Researcher: The target is a TIGR01841 family phasin: MAADKTFEIPEQIRAFAEKSVEQAKKAVDDFISATHKAVDKVETSSAEVQSGALDLNKKVLSLAEENLANAFEHAQKLIKAKDPQELLTLQGEYLKAQAASFGEQVRQIGDAAAKTVSSITEKVTKG

The starting minibinder is: MTVEEALELARKQIHNAADVLQPLINLAEGLGDDDGERKARAAQDVAYDLEDIFIEMLKQYRNN

Here is the predicted structure of the unmutated complex.
Amino acid sequence: MAADKTFEIPEQIRAFAEKSVEQAKKAVDDFISATHKAVDKVETSSAEVQSGALDLNKKVLSLAEENLANAFEHAQKLIKAKDPQELLTLQGEYLKAQAASFGEQVRQIGDAAAKTVSSITEKVTKG
Amino acid sequence: MTVEEALELARKQIHNAADVLQPLINLAEGLGDDDGERKARAAQDVAYDLEDIFIEMLKQYRNN
């Protein structure tokens, strides 16, 4: 197999990468939690003015959080892979999961954007 | 899919995660969330470090 000579990641590099991924997961989780609290505060104060614009921000944030968590988790799995077959299997599963979610993400962004445009149009015509 | 293609895809995936963190950092700045901003910047730095690990794995694979 053409991959044998590059697949064996030196254990020192693997250990460093695993530690780095755990630190990044913690930092991202903490950031997402803090951002949810901040968005909730804005939603409460703005609820009577612009639900469409808030919905777009929440959809973008939700998709970003999901993609970040998946990306870091996937990187951790790939770094822990012990042989080429496991690495290829993990990438295939990740691509399948991403393809399955892509259409849904596009629809969610489109719905939020349409709601935002409708809210802006109504505000302009009333103003 | 080859091992090289899988590693290049992994590199691209973590690079994109680092890019997505920038608007979240900007949001934390705008909200005055100093702790959130610091944590998001740390996550972005780690994502770039992980990208560098995949770049090194690709380099070793291509040179061997």
């Amino acid at each position: 197999m053409a991959a044998d000579k590059t697949f064996e990641i030196p254990e020192q590099i693997r250990a460093f990468a695993e530690k780095s991924v755990e630190q990044a997961k913690k930092a991202v989780d903490d950031f997402i939690s803090a951002t949810h609290k901040a968005v909730d505060k804005v939603e409460t104060s703005s609820a009577e003015v612009q639900s469409g614009a808030l919905d777009l921000n929440k959809k973008v944030l939700s998709l970003a959080e999901e993609n970040l968590a998946n990306a870091f988790e996937h990187a951790q799995k790939l770094i822990k892979a012990k042989d080429p077959q496991e690495l290829l299997t993990l990438q295939g599963e990740y691509l399948k999961a991403q393809a399955a979610s892509f259409g849904e993400q596009v629809r969610q962004i489109g719905d939020a954007a349409a709601k935002t445009v409708s809210s802006i149009t109504e505000k302009v015509t009333k103003g | 899919m080859t091992v090289e293609e899988a590693l290049e895809l992994a590199r691209k995936q973590i690079h994109n995660a680092a890019d997505v963190l920038q608007p979240l950092i900007n949001l934390a700045e705008g909200l005055g969330d100093d702790d959130g901003e610091r944590k998001a910047r740390a996550a972005q730095d780690v994502a770039y470090d992980l990208e560098d690990i995949f770049i090194e794995m690709l380099k070793q694979y291509r040179n061997n």

Modeller: Every structure and outcome here is a computed prediction, not a laboratory measurement.

Researcher: The first step is p.Leu31Met. Binder Leu31, in helix 1, only grazes target Ala38 and Val42.

Modeller: Predicted affinity increases, and the edit joins the baseline. Methionine rests against target Ala38, perhaps because its flexible chain reaches further, although binder Ala6 loses its packing against target Gln91.

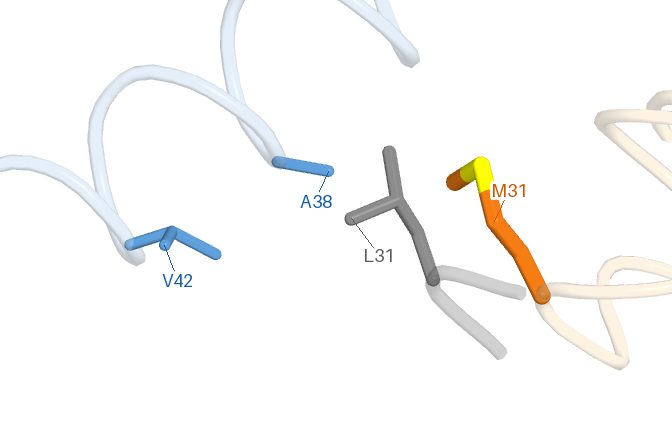
Binder p.Leu31Met near target Ala38 and Val42, with the old side chain gray, the new one orange and target residues blue. In every panel, a dashed line is a polar contact in that particular model; the text counts only contacts that most of the models share.

Researcher: What about p.Ala17Tyr? This helix 1 alanine lightly touches target Leu68 and Ala71.

Modeller: The variant is a far poorer predicted binder, with no reliable placement on the target. The ring is probably too big for this space.

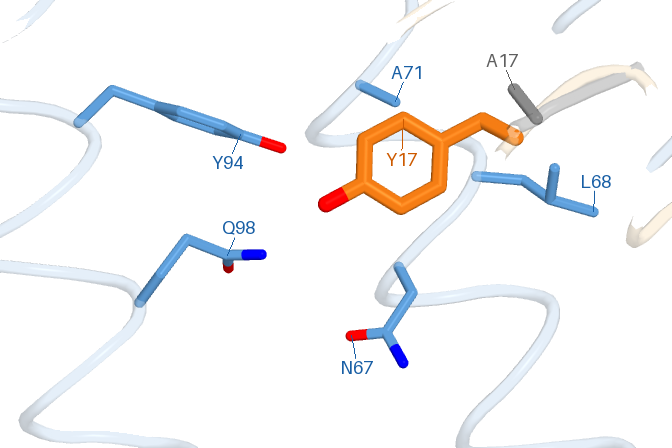
p.Ala17Tyr, overlaid on the earlier pose, near target Leu68 and Ala71.

Researcher: And p.Tyr61Leu, late in helix 2, where tyrosine lies against target Thr6?

Modeller: It is predicted to destabilize the complex greatly, leaving the binding mode uncertain. A shorter, wholly nonpolar side chain may suit this polar stretch of target poorly.

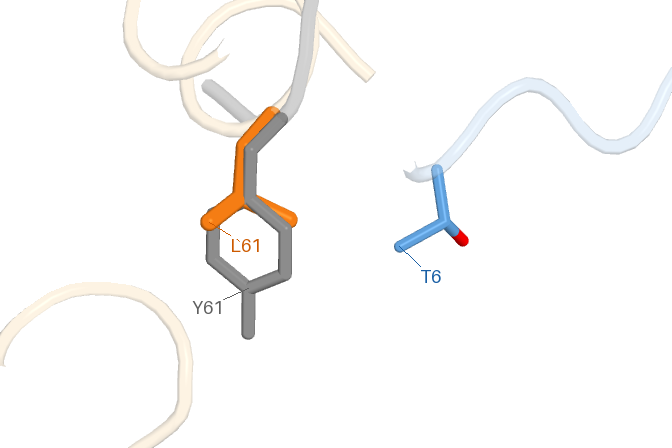
p.Tyr61Leu, overlaid on the earlier pose, beside target Thr6.

Researcher: Next is p.Met1Ile. The binder's first residue brushes target Leu88, Gln91 and Leu95.

Modeller: Predicted affinity decreases sharply, and no dependable pose emerges. Such light contacts don't explain so large a loss.

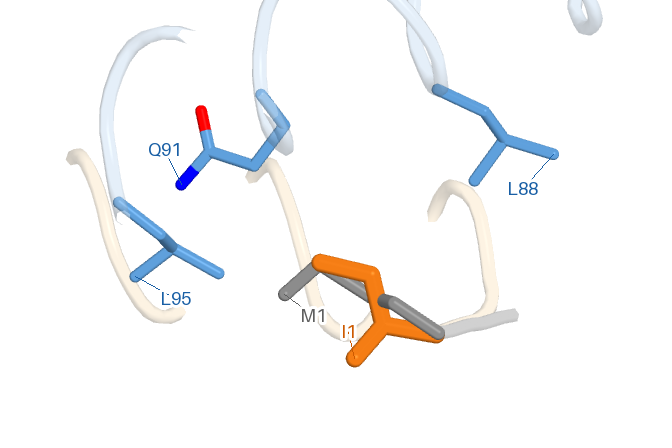
p.Met1Ile near target Leu88, Gln91 and Leu95.

Researcher: How does p.Leu9Phe fare? This helix 1 leucine sits against target Gln91 and Leu95.

Modeller: It is predicted to bind much worse, without a clear docking position. The rigid ring may not fit where leucine does.

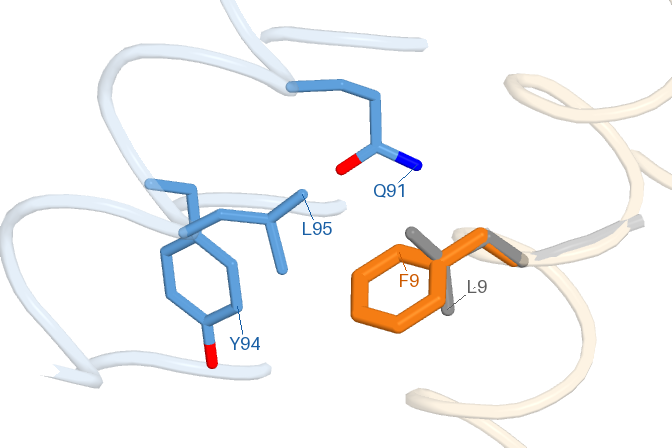
p.Leu9Phe, overlaid on the earlier pose, near target Gln91 and Leu95.

Researcher: Then p.Leu24Trp, where the helix 1 leucine nestles against target Phe31 and Leu61?

Modeller: Predicted affinity falls steeply, and the binder's placement becomes unreliable. Tryptophan probably overfills a hydrophobic site that leucine already occupies.

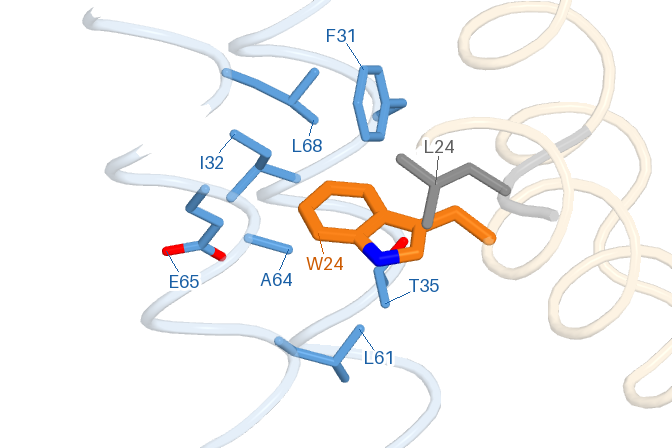
p.Leu24Trp among target Phe31, Ile32, Leu61 and Leu68.

Researcher: What of p.Ala10Gly? This helix 1 alanine just reaches target Leu78 and Gln91.

Modeller: This is a far better predicted binder and becomes the baseline. Glycine keeps those faint contacts, while binder Gln13 gains a hydrogen bond to target His74, and binder Met1 and Ile14 settle against target Gln91 and Ala75, respectively. Glycine usually costs helix stability, but removing the methyl may let this helix sit closer.

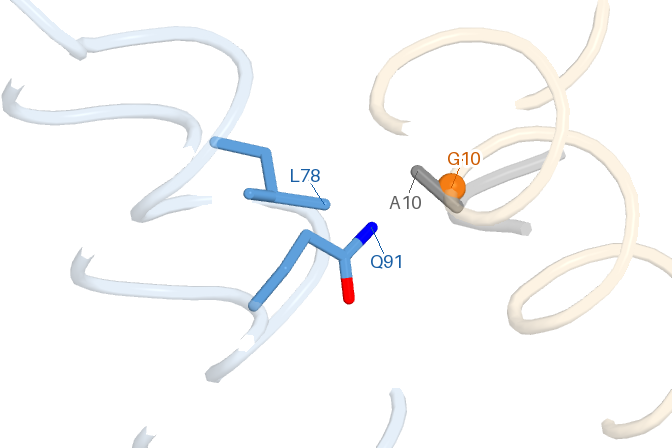
p.Ala10Gly near target Leu78 and Gln91.

Researcher: Now p.Lys39Arg, in helix 2. Lysine contacts target Ala27 and forms a salt bridge with target Asp30.

Modeller: The binder is predicted to bind far worse. Arginine only skims both residues and loses the bridge. Binder Leu21 also leaves target Phe72, and binder Met31 leaves target Thr35. The charge is unchanged, so side-chain shape probably matters.

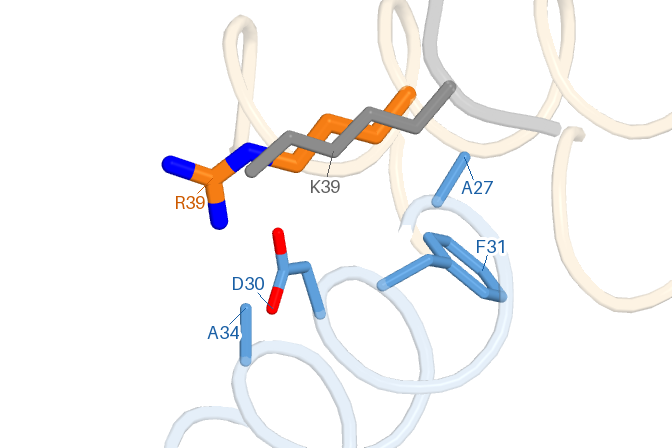
p.Lys39Arg beside target Ala27 and Asp30.

Researcher: And p.Ala43Phe, where the helix 2 alanine meets target Ala24?

Modeller: The edit is predicted to destabilize the complex severely, and no trustworthy pose remains. Facing alanines suggest closely spaced helices with little room for a ring.

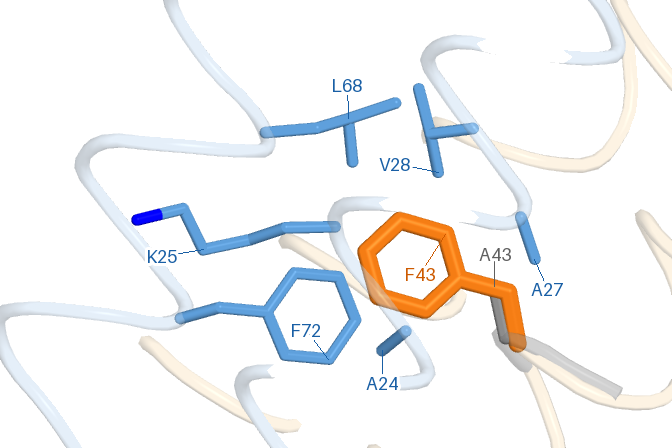
p.Ala43Phe, overlaid on the earlier pose, near target Ala24, Ala27 and Val28.

Researcher: What happens with p.Gly10Tyr? The binder's glycine has only faint contact with target Leu78 and Gln91.

Modeller: Predicted affinity drops sharply, with no credible docking, so glycine stays. The order of glycine, alanine, then tyrosine suggests that this position needs minimal bulk.

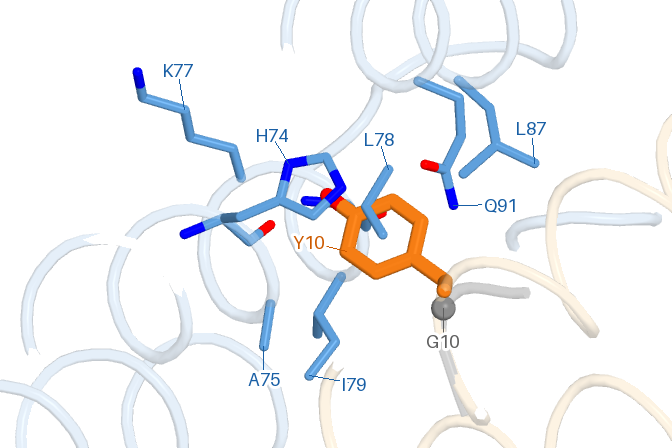
p.Gly10Tyr, overlaid on the earlier pose, near target His74, Leu78 and Gln91.

Researcher: Next comes p.Pro23Gly, at a helix 1 proline with no consistent target contact.

Modeller: The variant is predicted to bind better and is carried forward. Glycine makes no steady contact either, but binder Leu7 gains target Phe7, while binder Lys39 loses its salt bridge. The effect is presumably indirect, since removing proline can relax a helix kink.

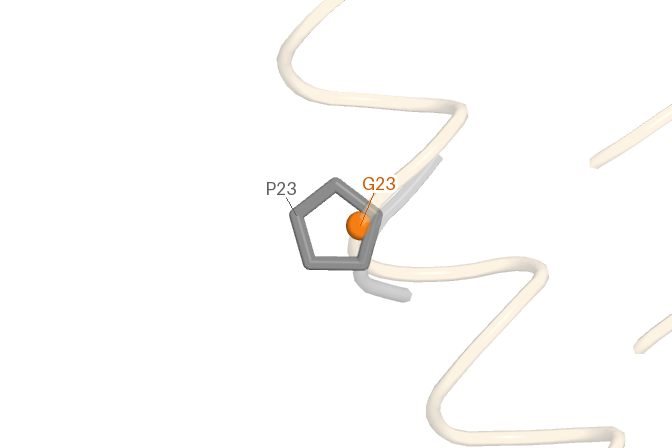
p.Pro23Gly, with no target residue close enough to draw.

Researcher: And p.Leu27Tyr, where the helix 1 leucine leans on target Leu61?

Modeller: Predicted affinity is about the same, so the baseline stands. Tyrosine keeps that contact and adds target Thr35, while binder Lys39 meets target Phe31. There seems to be room for a ring, but no advantage.

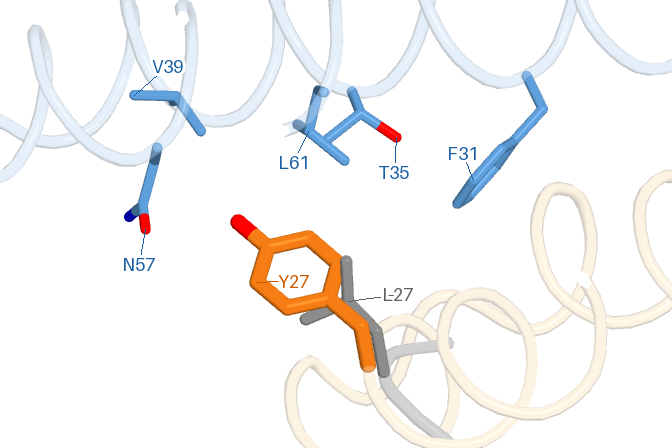
p.Leu27Tyr near target Phe31, Thr35 and Leu61.

Researcher: How about p.Gly36Trp? This helix 2 glycine hardly reaches target Phe31.

Modeller: It is neither a better nor a poorer predicted binder, and is not kept. Tryptophan covers target Ala34, Thr35 and Ala38, hydrogen bonding to the threonine, and binder Asp33 gains a salt bridge to target Lys41. However, binder Ala28, Lys39 and Ala43 lose packing, so gains and losses may cancel.

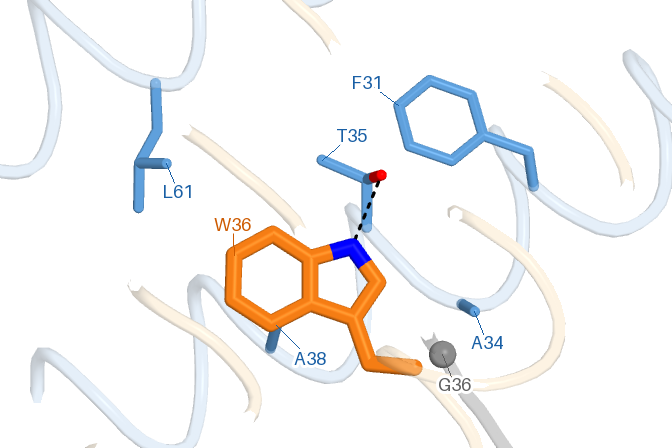
p.Gly36Trp near target Phe31, Ala34, Thr35 and Ala38.

Researcher: Then p.Ala40Val, at a helix 2 alanine with no steady target contact in the baseline?

Modeller: It is predicted to stabilize the complex and enters the baseline. Valine meets target Phe31, as binder Leu27 now does, and the salt bridge from binder Lys39 to target Asp30 returns, though binder Tyr61 leaves target Lys5. The extra methyls probably fill a gap beside the ring.

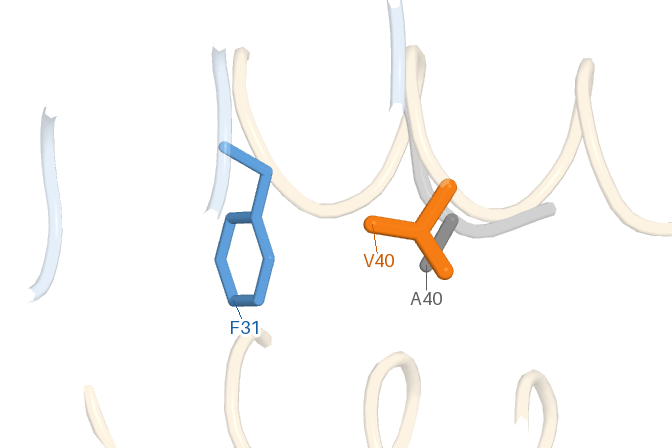
p.Ala40Val beside target Phe31.

Researcher: What does p.Leu9Ala do to the binder leucine's contact with target Gln91 and Leu95?

Modeller: Predicted affinity is essentially unchanged, and leucine stays. Alanine only brushes target Gln91. Binder Ala6 trades its backbone hydrogen bond to that residue for packing, and binder Gln13 loses its bond to target His74. Position 9 apparently tolerates shrinking better than enlargement.

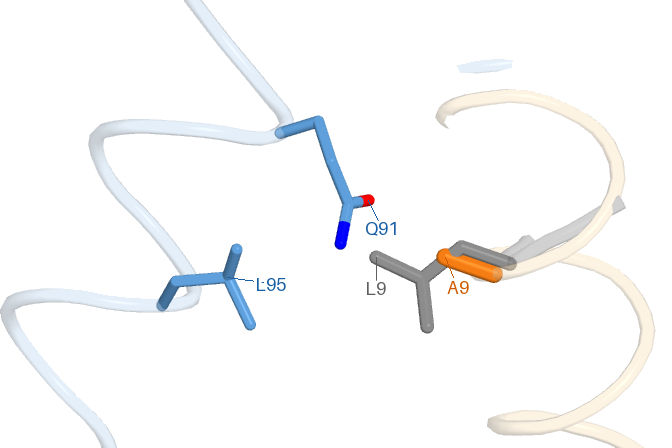
p.Leu9Ala near target Gln91 and Leu95.

Researcher: And p.Ala17Val, at the binder alanine that skims target Leu68 and Ala71?

Modeller: It is predicted to bind about equally well, so alanine remains. Valine fits against target Leu68 and Phe72. The space seems to accept modest growth, though not tyrosine.

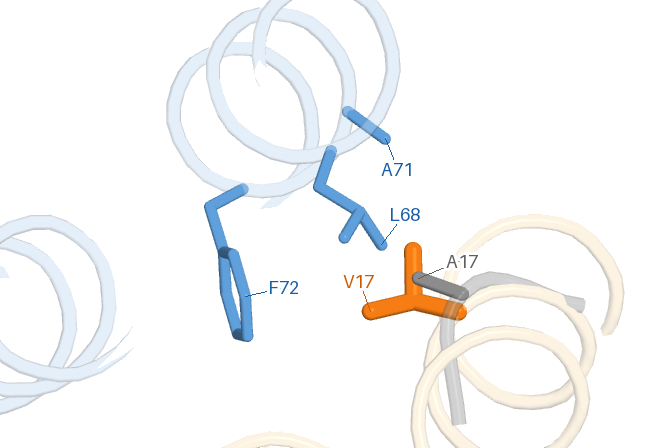
p.Ala17Val near target Leu68, Ala71 and Phe72.

Researcher: What about p.Tyr61Arg? The binder's tyrosine now only grazes target Phe7.

Modeller: Predicted affinity hardly moves, and the baseline holds. Arginine forms a salt bridge with target Asp4 and a backbone hydrogen bond with target Thr6. Binder Val3 replaces binder Leu7 against target Phe7. Long side chains with polar ends may suit this spot, although leucine was tried on an earlier baseline.

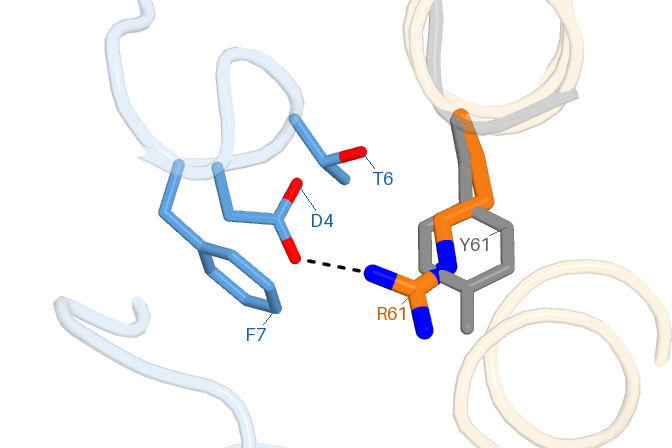
p.Tyr61Arg near target Asp4, Thr6 and Phe7.

Researcher: Now p.Gln60Ser. This helix 2 glutamine lies against target Glu8 and hydrogen bonds to its backbone.

Modeller: The variant is a comparable predicted binder and is not adopted. Serine loses those contacts and merely brushes target Lys5, while binder Leu7 leaves target Phe7. The hydrogen bond may contribute little because water can replace it.

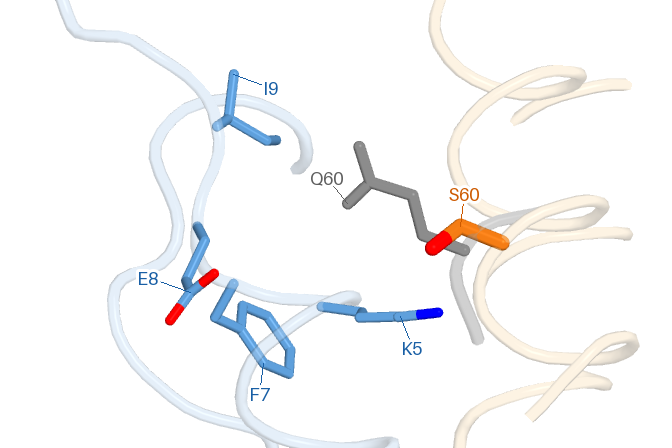
p.Gln60Ser near target Lys5, Phe7 and Glu8.

Researcher: Which design is best overall?

Modeller: It carries p.Ala10Gly/p.Pro23Gly/p.Leu31Met/p.Ala40Val and is a far better predicted binder than the start, with a confidently modelled interface: MTVEEALELGRKQIHNAADVLQGLINLAEGMGDDDGERKVRAAQDVAYDLEDIFIEMLKQYRNN

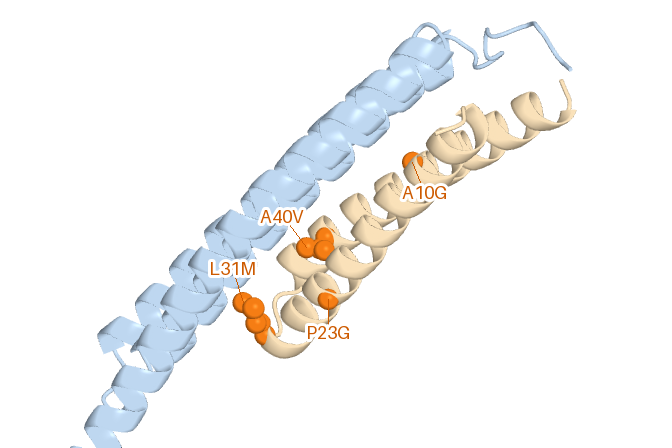
The final complex, with the target pale blue, the binder pale orange and changed side chains as orange spheres.

Researcher: What does this target want from a binder?

Modeller: The predictions favor closely fitting helices with a hydrophobic face. Binder Leu24, Leu27, Ala28 and Val40 surround target Phe31, with binder Met31 nearby on target Thr35. Binder Ile14, Leu21, Val46, Ala47 and Leu50 gather around target Phe72, while binder Ile53, Phe54 and Met57 cover target Ile79. Polar links run from binder Gln13 to target His74 and Gln91, and from binder Lys39 to target Asp30.

In the binder, they favor glycine at 10, glycine over proline at 23, methionine at 31, valine at 40 and small residues at 17 and 43. They disfavor aromatic rings at 9, 10, 17, 24 and 43, isoleucine at 1, arginine at 39 and leucine at 61. Rings at 27 and 36 or a salt bridge from 61 add contacts without a predicted gain, so close fit appears to matter more than added contact.